User: Which surface of the target does this nanobody cover? The target is a winged helix-turn-helix domain-containing protein from Pseudomonas, possibly just one domain of it.

Target: MFVESSFHNDFFEETDGEVESGFYYFDNFCFGAKRKMLFFNGETVELGSRASHLLLILLKGCGKVQLKKNLLKAVWGTVVVEECNLRAQIYQIRRALSKGKNQRDILTVPGYGYMFVGSVWVCDCFS

Starting nanobody: EVQLVESGGGLVQAGGSLRLSCVASGIGAGLYNAAWYRQPPGNERDWVATIAGGETRYADSVKGRFTVSRDNAKNTLYLQMNSLEPEDTATYYCWDTERIIWGQGTLVTVSS

Predicted structure:
């Protein structure tokens, strides 16, 4: 059982020996949380580390609006960046997901933030 | 190293059935998070079915006709394919999500 519930910097710090893991399935994609790797029909789809981290946060919060301020803090931590940096990472994610059937997986919610929509199946099994 | 070997492919008439097997071999060879994909002649590889955590999911095109299952004692993943259609003609591949490895594939040809 994972106790990971925060969207803020939990990937980089381990306090109880818990680590981020699991696989997120949507359309023909699979995203592995541990390695932060994205696959389409079993083939790797390239993403930078910031984009991969952002995608994980959006998938974990699927169906809920993720506020821009929270996303900026979660992905960049104490580094102060402009919203254009967040938009650039969202663009990279959308490009990566354009291979799939549903090219509107990430909605911009004007004035608030972003939301991952669609059905996401999460499996938390390891051997 | 872990290797995946698919088998059970062949020529079958429309409306027929086949059962594909994927055997995982090697040290630590478990198929806990695994999937079937297929590649029709001249087309891109496409998802068929996934088994993970005791749950199964299917592509809409095979739902109700195909069943994925697992025999942990034999480290074997199965795909039971019923009511086969010519459009199911493809090379079928086994995928191990944990290890990021593919089998070599087994060809299924469905004739009308």
């Amino acid at each position: 059982m994972f106790v990971e519930s925060s969207f803020h910097n939990d990937f980089f710090e381990e306090t109880d020996g818990e680590v981020e893991s699991g696989f997120y399935y949507f359309d023909n994609f699979c995203f592995g949380a541990k390695r932060k790797m994205l696959f389409f029909n079993g083939e790797t789809v390239e993403l930078g580390s910031r984009a991969s981290h952002l995608l994980l946060i959006l998938l974990k919060g699927c169906g809920k609006v993720q506020l821009k301020k929270n996303l900026l803090k979660a992905v960049w931590g104490t580094v102060v960046v402009e919203e254009c940096n967040l938009r650039a990472q969202i663009y990279q994610i959308r490009r990566a997901l354009s291979k799939g059937k549903n090219q509107r997986d990430i909605l911009t919610v004007p004035g608030y933030g972003y939301m991952f929509v669609g059905s996401v199946w999460v499996c938390d099994c390891f051997s | 190293e872990v290797q995946l070997v698919e088998s059970g492919g062949g020529l079958v008439q429309a409306g027929g059935s086949l059962r594909l097997s994927c055997v995982a071999s090697g040290i630590g060879a478990g198929l806990y998070n695994a999937a079937w994909y297929r590649q029709p002649p001249g087309n891109e590889r496409d998802w068929v079915a996934t088994i993970a955590g005791g749950e199964t999911r299917y592509a809409d095109s095979v739902k109700g006709r195909f069943t994925v299952s697992r025999d942990n004692a034999k480290n074997t993943l199965y795909l039971q394919m019923n009511s086969l259609e010519p459009e199911d003609t493809a090379t079928y591949y086994c995928w191990d999500t944990e290890r990021i490895i593919w089998g070599q594939g087994t060809l299924v040809t469905v004739s009308s």

Advisor: It covers a largely aromatic patch of target strands, including Phe23, Tyr25, Phe39 and Trp121, along with the loops around Asn41 and Phe126. Numbering is sequential along each chain, with no antibody scheme applied. All structures and binding effects here are computed, not measured.

User: True or false: Ala52→Pro/Glu98→Lys in the binder would favor binding.

Advisor: False; predicted binding is worse, so the starting design stays. In it, CDR2's Ala52 rests against target Trp121 and Cys123, and CDR3's Glu98 against target Phe23 and Phe126. The variant has no reliable docked arrangement. Proline restricts the backbone and lysine reverses a charge, and either could be responsible.

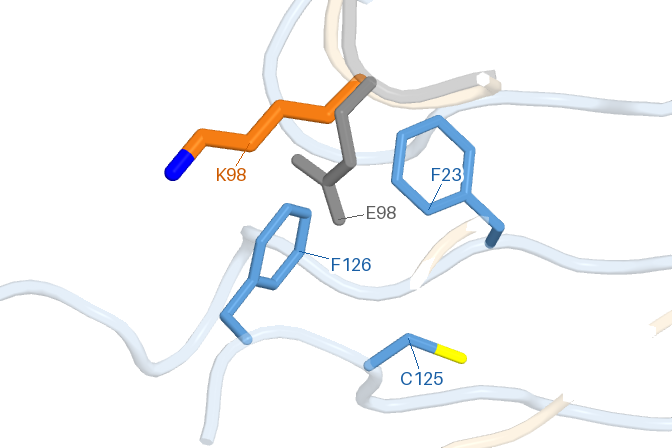
Binder swap Glu98→Lys near target Phe23, Cys125 and Phe126, with the old side chain gray, the new one orange and target residues blue. The close-ups each come from a single predicted structure, whose polar contacts are dashed; the discussion ignores those that don't recur across predictions.

User: Where does Gly30→Asn/Ala34→Val stand against the starting design?

Advisor: Ahead in the predictions, so both swaps carry forward. Neither CDR1 position had a steady target contact. Now Asn30 grazes target Phe126, Val34 still makes no lasting contact, and binder Asn33 gains a hydrogen bond to the backbone of target Asp124. The loop may sit better, but the credit can't be divided.

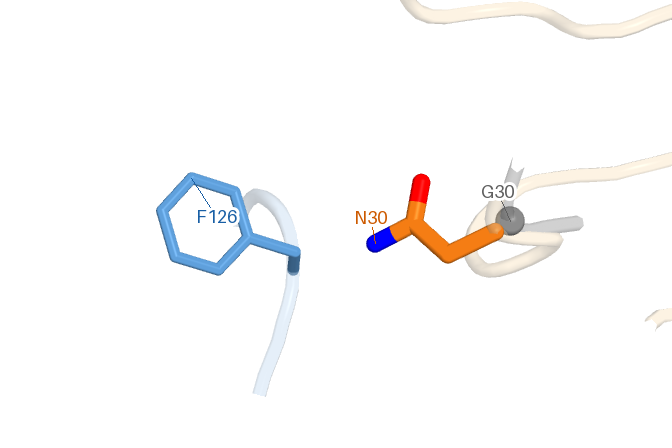
Binder swap Gly30→Asn near target Phe126.

User: Does the binder bind better with Thr97→Ala?

Advisor: Yes, far better as modelled, making this the best design so far. Both side chains at this CDR3 position meet target Phe23. With alanine, binder Asn33 gains contact with that ring and recovers a hydrogen bond to target Tyr25 seen in the starting design, while binder Trp95 reaches target Cys30. The smaller side chain probably lets its neighbors settle closer.

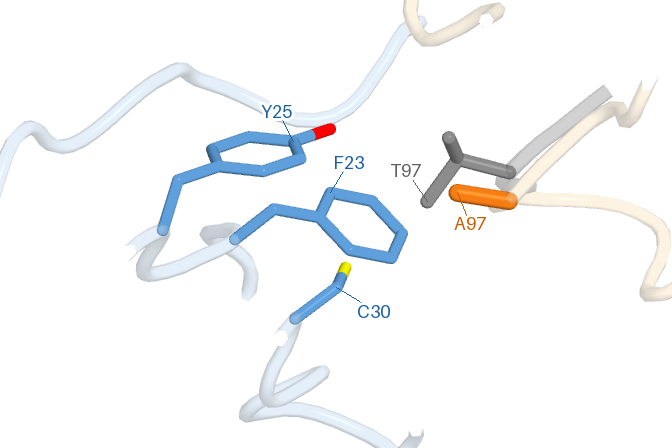
Binder swap Thr97→Ala with target Phe23, Tyr25 and Cys30.

User: What's your verdict on Ala97→Val: help, hindrance or neither?

Advisor: A predicted hindrance, so alanine stays. Valine still touches target Phe23, but binder Asn33 loses its bond to target Tyr25, and binder Trp95 parts from target Cys30. Valine is branched like threonine but nonpolar, which suggests that the trouble with both is bulk.

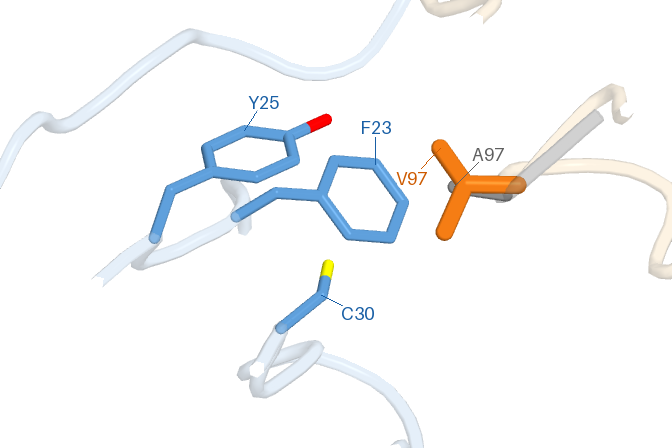
Binder swap Ala97→Val with target Phe23, Tyr25 and Cys30.

User: Say we put in Asn30→Met. Gain, loss or no real change?

Advisor: No real change is expected, and Asn30 is kept. In the best design so far it lies against target Phe126, and so does methionine. A more hydrophobic partner for that ring brings no evident advantage.

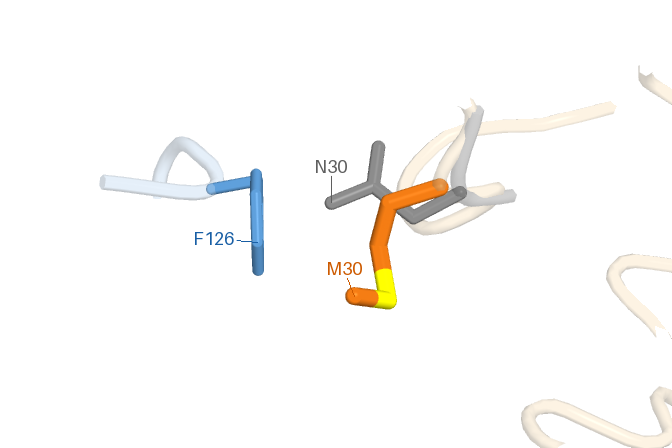
Binder swap Asn30→Met beside target Phe126.

User: Suppose Asn33→Gly were present. Would this be a poorer binder?

Advisor: Yes, a much poorer one by prediction, so Asn33 stays. This CDR1 residue touches target Phe23 and hydrogen-bonds to target Tyr25 and the backbone of target Asp124, bridging strand and loop. Glycine has no side chain for that job and may loosen CDR1 too. No dependable pose emerges.

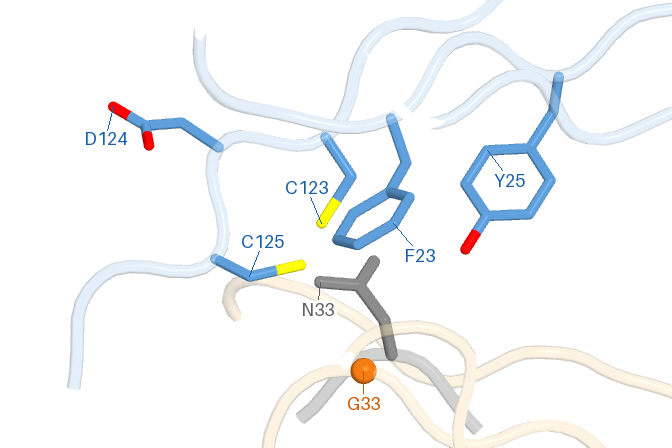
Binder swap Asn33→Gly with target Phe23, Tyr25 and Asp124.

User: True or false: Thr50→Arg/Glu55→Arg would favor binding.

Advisor: False; computed binding is far worse, and neither swap is kept. In CDR2, Arg50 meets target Tyr25 and Trp121 as threonine did. Arg55 retains glutamate's contact with Trp121, adding target Phe12 and a hydrogen bond to the backbone of target Val122. Binder Trp102 also reaches target Asn41. These gains don't explain the drop, though crowding positive charges near binder Arg57 might.

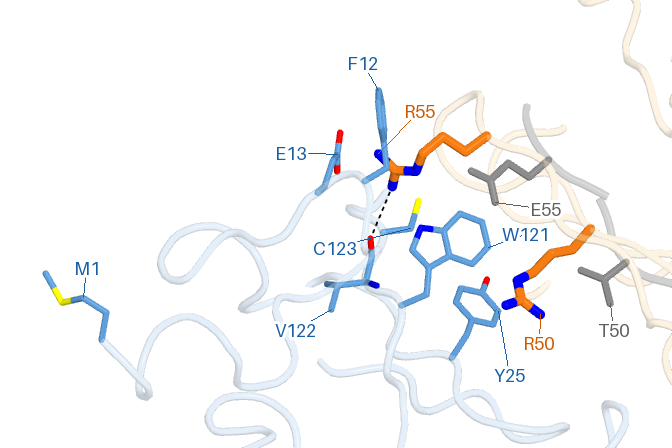
Binder swaps Thr50→Arg/Glu55→Arg with target Phe12, Tyr25, Trp121 and Val122.

User: Where does Thr50→Asn/Ile100→Asn stand against the best design so far?

Advisor: Far behind in the modelling, so it is dropped. Asn50 keeps target Trp121 but loses Tyr25. In CDR3, Ile100 spanned target Arg35, Met37 and Phe39, whereas Asn100 reaches only Phe39. Binder Glu98 also loses a backbone hydrogen bond to target Arg35. Polar amides probably suit these greasy surfaces poorly, although neither swap can be blamed alone.

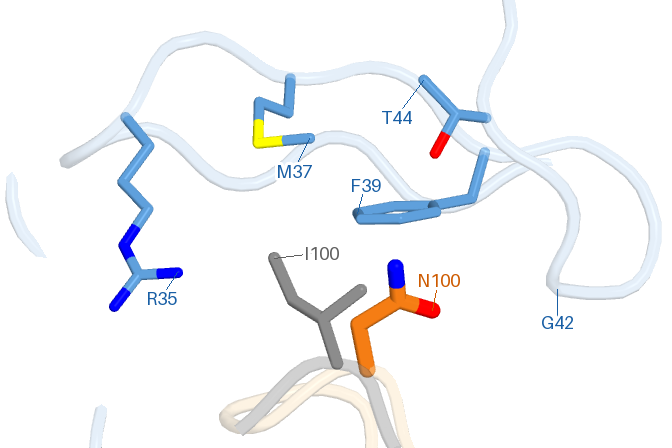
Binder swap Ile100→Asn with target Arg35, Met37 and Phe39.

User: Is binding better with Ala97→Trp?

Advisor: No, it is predicted to be far worse, and alanine stays. The alanine methyl fits against target Phe23, while tryptophan yields no trustworthy placement of the binder. Aromatic rings can stack, but a spot that seems tight for valine is unlikely to hold an indole.

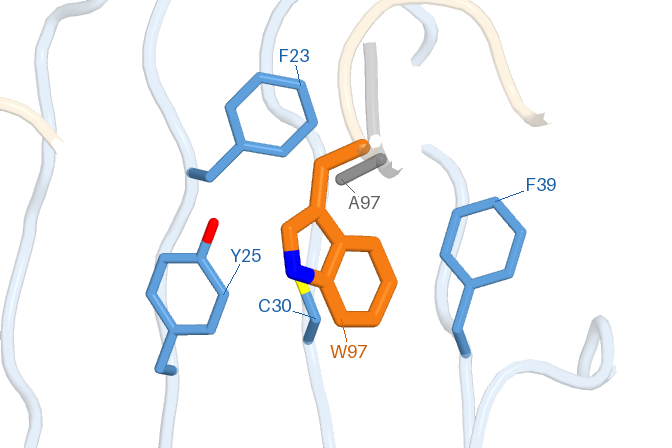
Binder swap Ala97→Trp with target Phe23, Tyr25, Cys30 and Phe39.

User: And your verdict on Gly53→Tyr/Ala97→Glu?

Advisor: A large hindrance in the predictions, so both are discarded. CDR2's Gly53 only brushed target Cys123, Ala97 met target Phe23, and the variant has no credible pose. Glutamate would bring bulk and charge into a snug nonpolar spot, though tyrosine could also be disturbing CDR2.

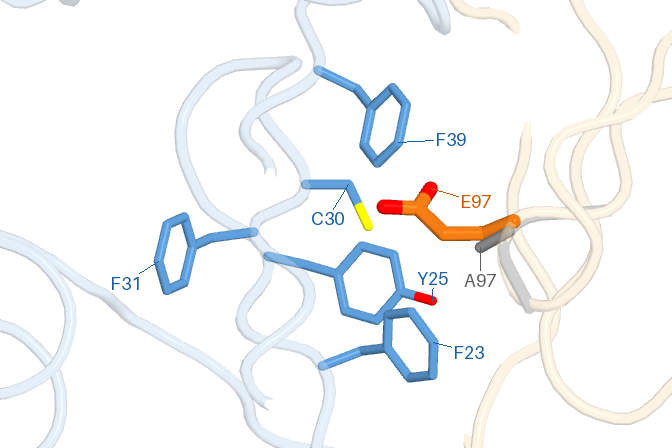
Binder swap Ala97→Glu, overlaid on the earlier design's pose, with target Phe23, Tyr25 and Phe39.

User: Say we introduce Gly54→Phe. Gain, loss or no real change?

Advisor: A predicted gain, and this becomes the best design so far. Neither glycine nor phenylalanine at this CDR2 position has a steady hold on the target, so the contacts don't explain it. An effect on loop shape is one possibility.

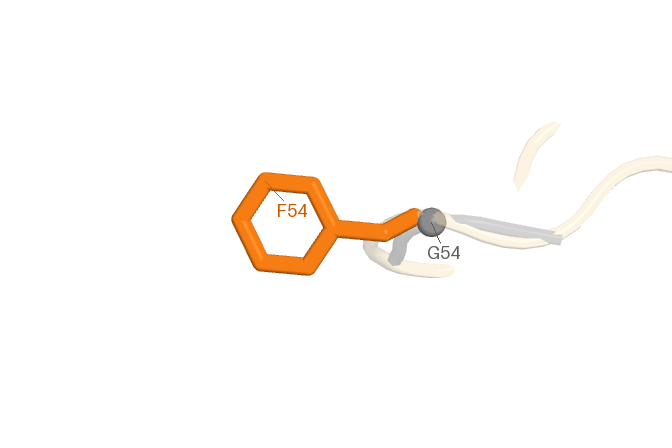
Binder swap Gly54→Phe, with no target residue close enough to draw.

User: Would Thr56→Gly make it a poorer binder?

Advisor: Yes, far poorer as computed, so Thr56 stays. Either residue at this CDR2 position only skims target Trp121. The losses appear in CDR1: binder Asn30 leaves target Phe126, binder Tyr32 leaves target Cys123, and binder Asn33 loses its bond to target Tyr25. Glycine's flexibility may unsettle how the loops sit together.

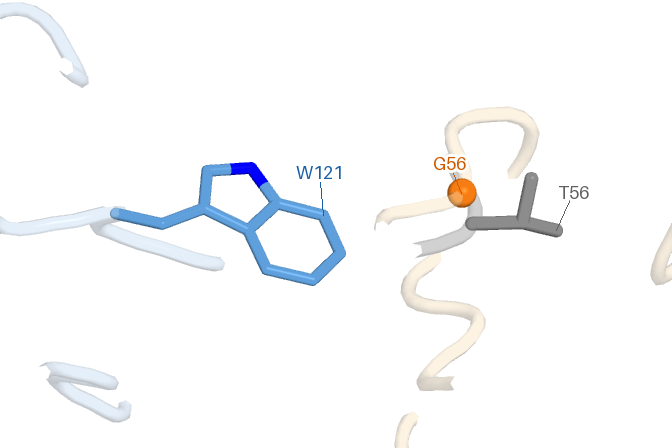
Binder swap Thr56→Gly near target Trp121.

User: True or false: Arg57→Leu/Glu98→Asp would favor binding.

Advisor: False; predicted binding falls sharply, with no reliable pose, and the pair is rejected. CDR2's Arg57 lay against target Trp121. Binder Glu98 touched target Phe23, Cys125 and Phe126, hydrogen-bonding to the Phe126 backbone and, through its own backbone, to target Arg35. Aspartate keeps the charge but may fall short, while leucine removes a cation that suits an aromatic ring. Either could matter.

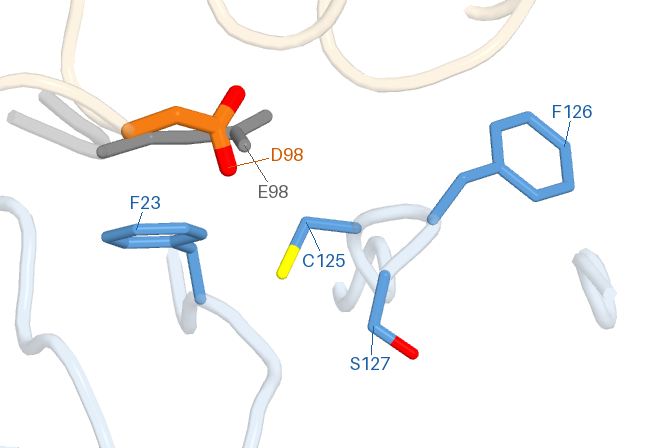
Binder swap Glu98→Asp with target Phe23, Cys125 and Phe126.

User: Where does Thr56→Val stand against the best design so far?

Advisor: About level by prediction, so threonine is retained. Valine likewise just grazes target Trp121, and binder Trp47 loses its backbone hydrogen bond to target Asn41 at no clear cost. Set beside glycine, this suggests that a branched shape matters here more than the hydroxyl.

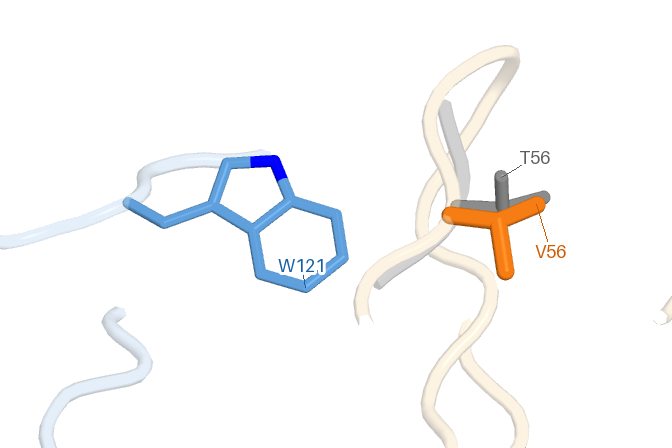
Binder swap Thr56→Val near target Trp121.

User: Does it bind better with Asn30→His?

Advisor: No, modelled binding is about the same, and Asn30 remains. Histidine leans on target Phe126 as asparagine and methionine do, so this position appears tolerant of quite different chemistry.

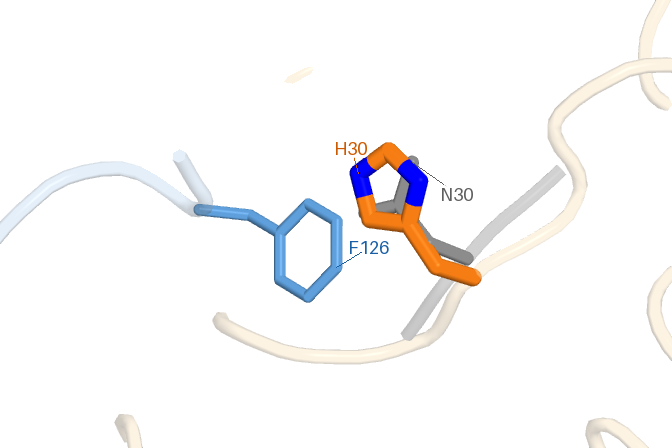
Binder swap Asn30→His beside target Phe126.

User: Is Tyr32→Lys/Asn33→Ser a help, a hindrance or neither?

Advisor: A large predicted hindrance, so neither is adopted. Binder Tyr32 lay along the target from Cys123 to Phe126, while lysine touches only Cys125. Ser33 keeps target Phe23 and the Tyr25 bond, but loses Cys123 and the Asp124 backbone bond. Binder Asn30 also leaves target Phe126, and binder Glu98 loses target Cys125 and its Phe126 backbone bond. Holding this target loop probably takes a broad ring, asparagine's reach, or both.

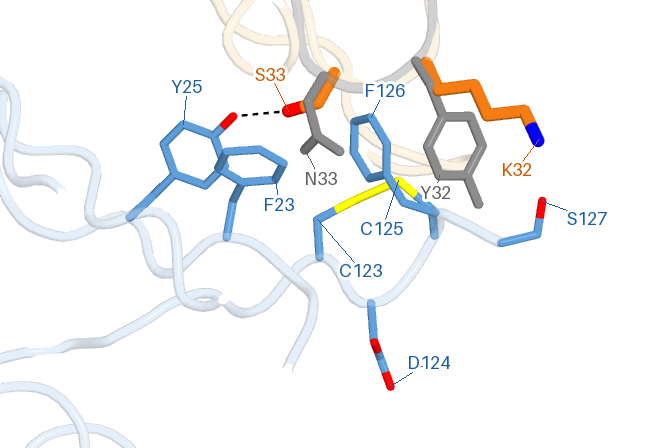
Binder swaps Tyr32→Lys/Asn33→Ser with target Phe23, Tyr25 and the stretch from Cys123 to Phe126.

User: Which design comes out best overall?

Advisor: The one carrying Gly30→Asn/Ala34→Val/Gly54→Phe/Thr97→Ala. Its predicted binding is far better than the starting design's, and its interface is modelled with confidence.

Final nanobody: EVQLVESGGGLVQAGGSLRLSCVASGIGANLYNVAWYRQPPGNERDWVATIAGFETRYADSVKGRFTVSRDNAKNTLYLQMNSLEPEDTATYYCWDAERIIWGQGTLVTVSS

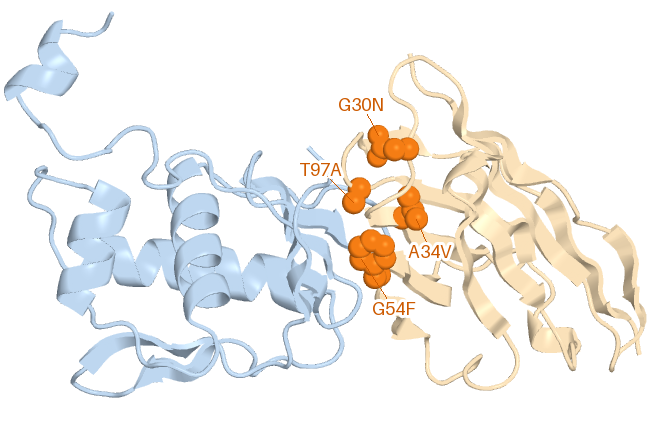
The whole final complex, with the target pale blue, the binder pale orange and side chains that differ from the start as orange spheres.

User: So what does this target want from a binder?

Advisor: The predictions favor a close fit over its aromatic patch, with hydrogen bonds to the neighboring loops. The clearest preferences are a small alanine at binder position 97, against target Phe23, and asparagine at 33, linking target Tyr25 to the Asp124 backbone.

Rounds with paired swaps give less certain support for keeping the binder's aromatic Tyr32 and long, acidic Glu98 along the target's Cys125 and Phe126, hydrophobic Ile100 over target Met37 and Phe39, and compact Thr50 and Ala52 with Glu55 and Arg57 around target Trp121. Binder Trp95 covers target Cys30 and Phe39, and framework residues hold the target's Asn41 loop, but no round varies these.

Away from the main contacts, the predictions favor threonine or valine at binder position 56 and phenylalanine at 54, while 30 accepts several side chains. They disfavor anything bulkier than alanine at 97, glycine at 33 or 56, arginines at both 50 and 55, and asparagines at both 50 and 100.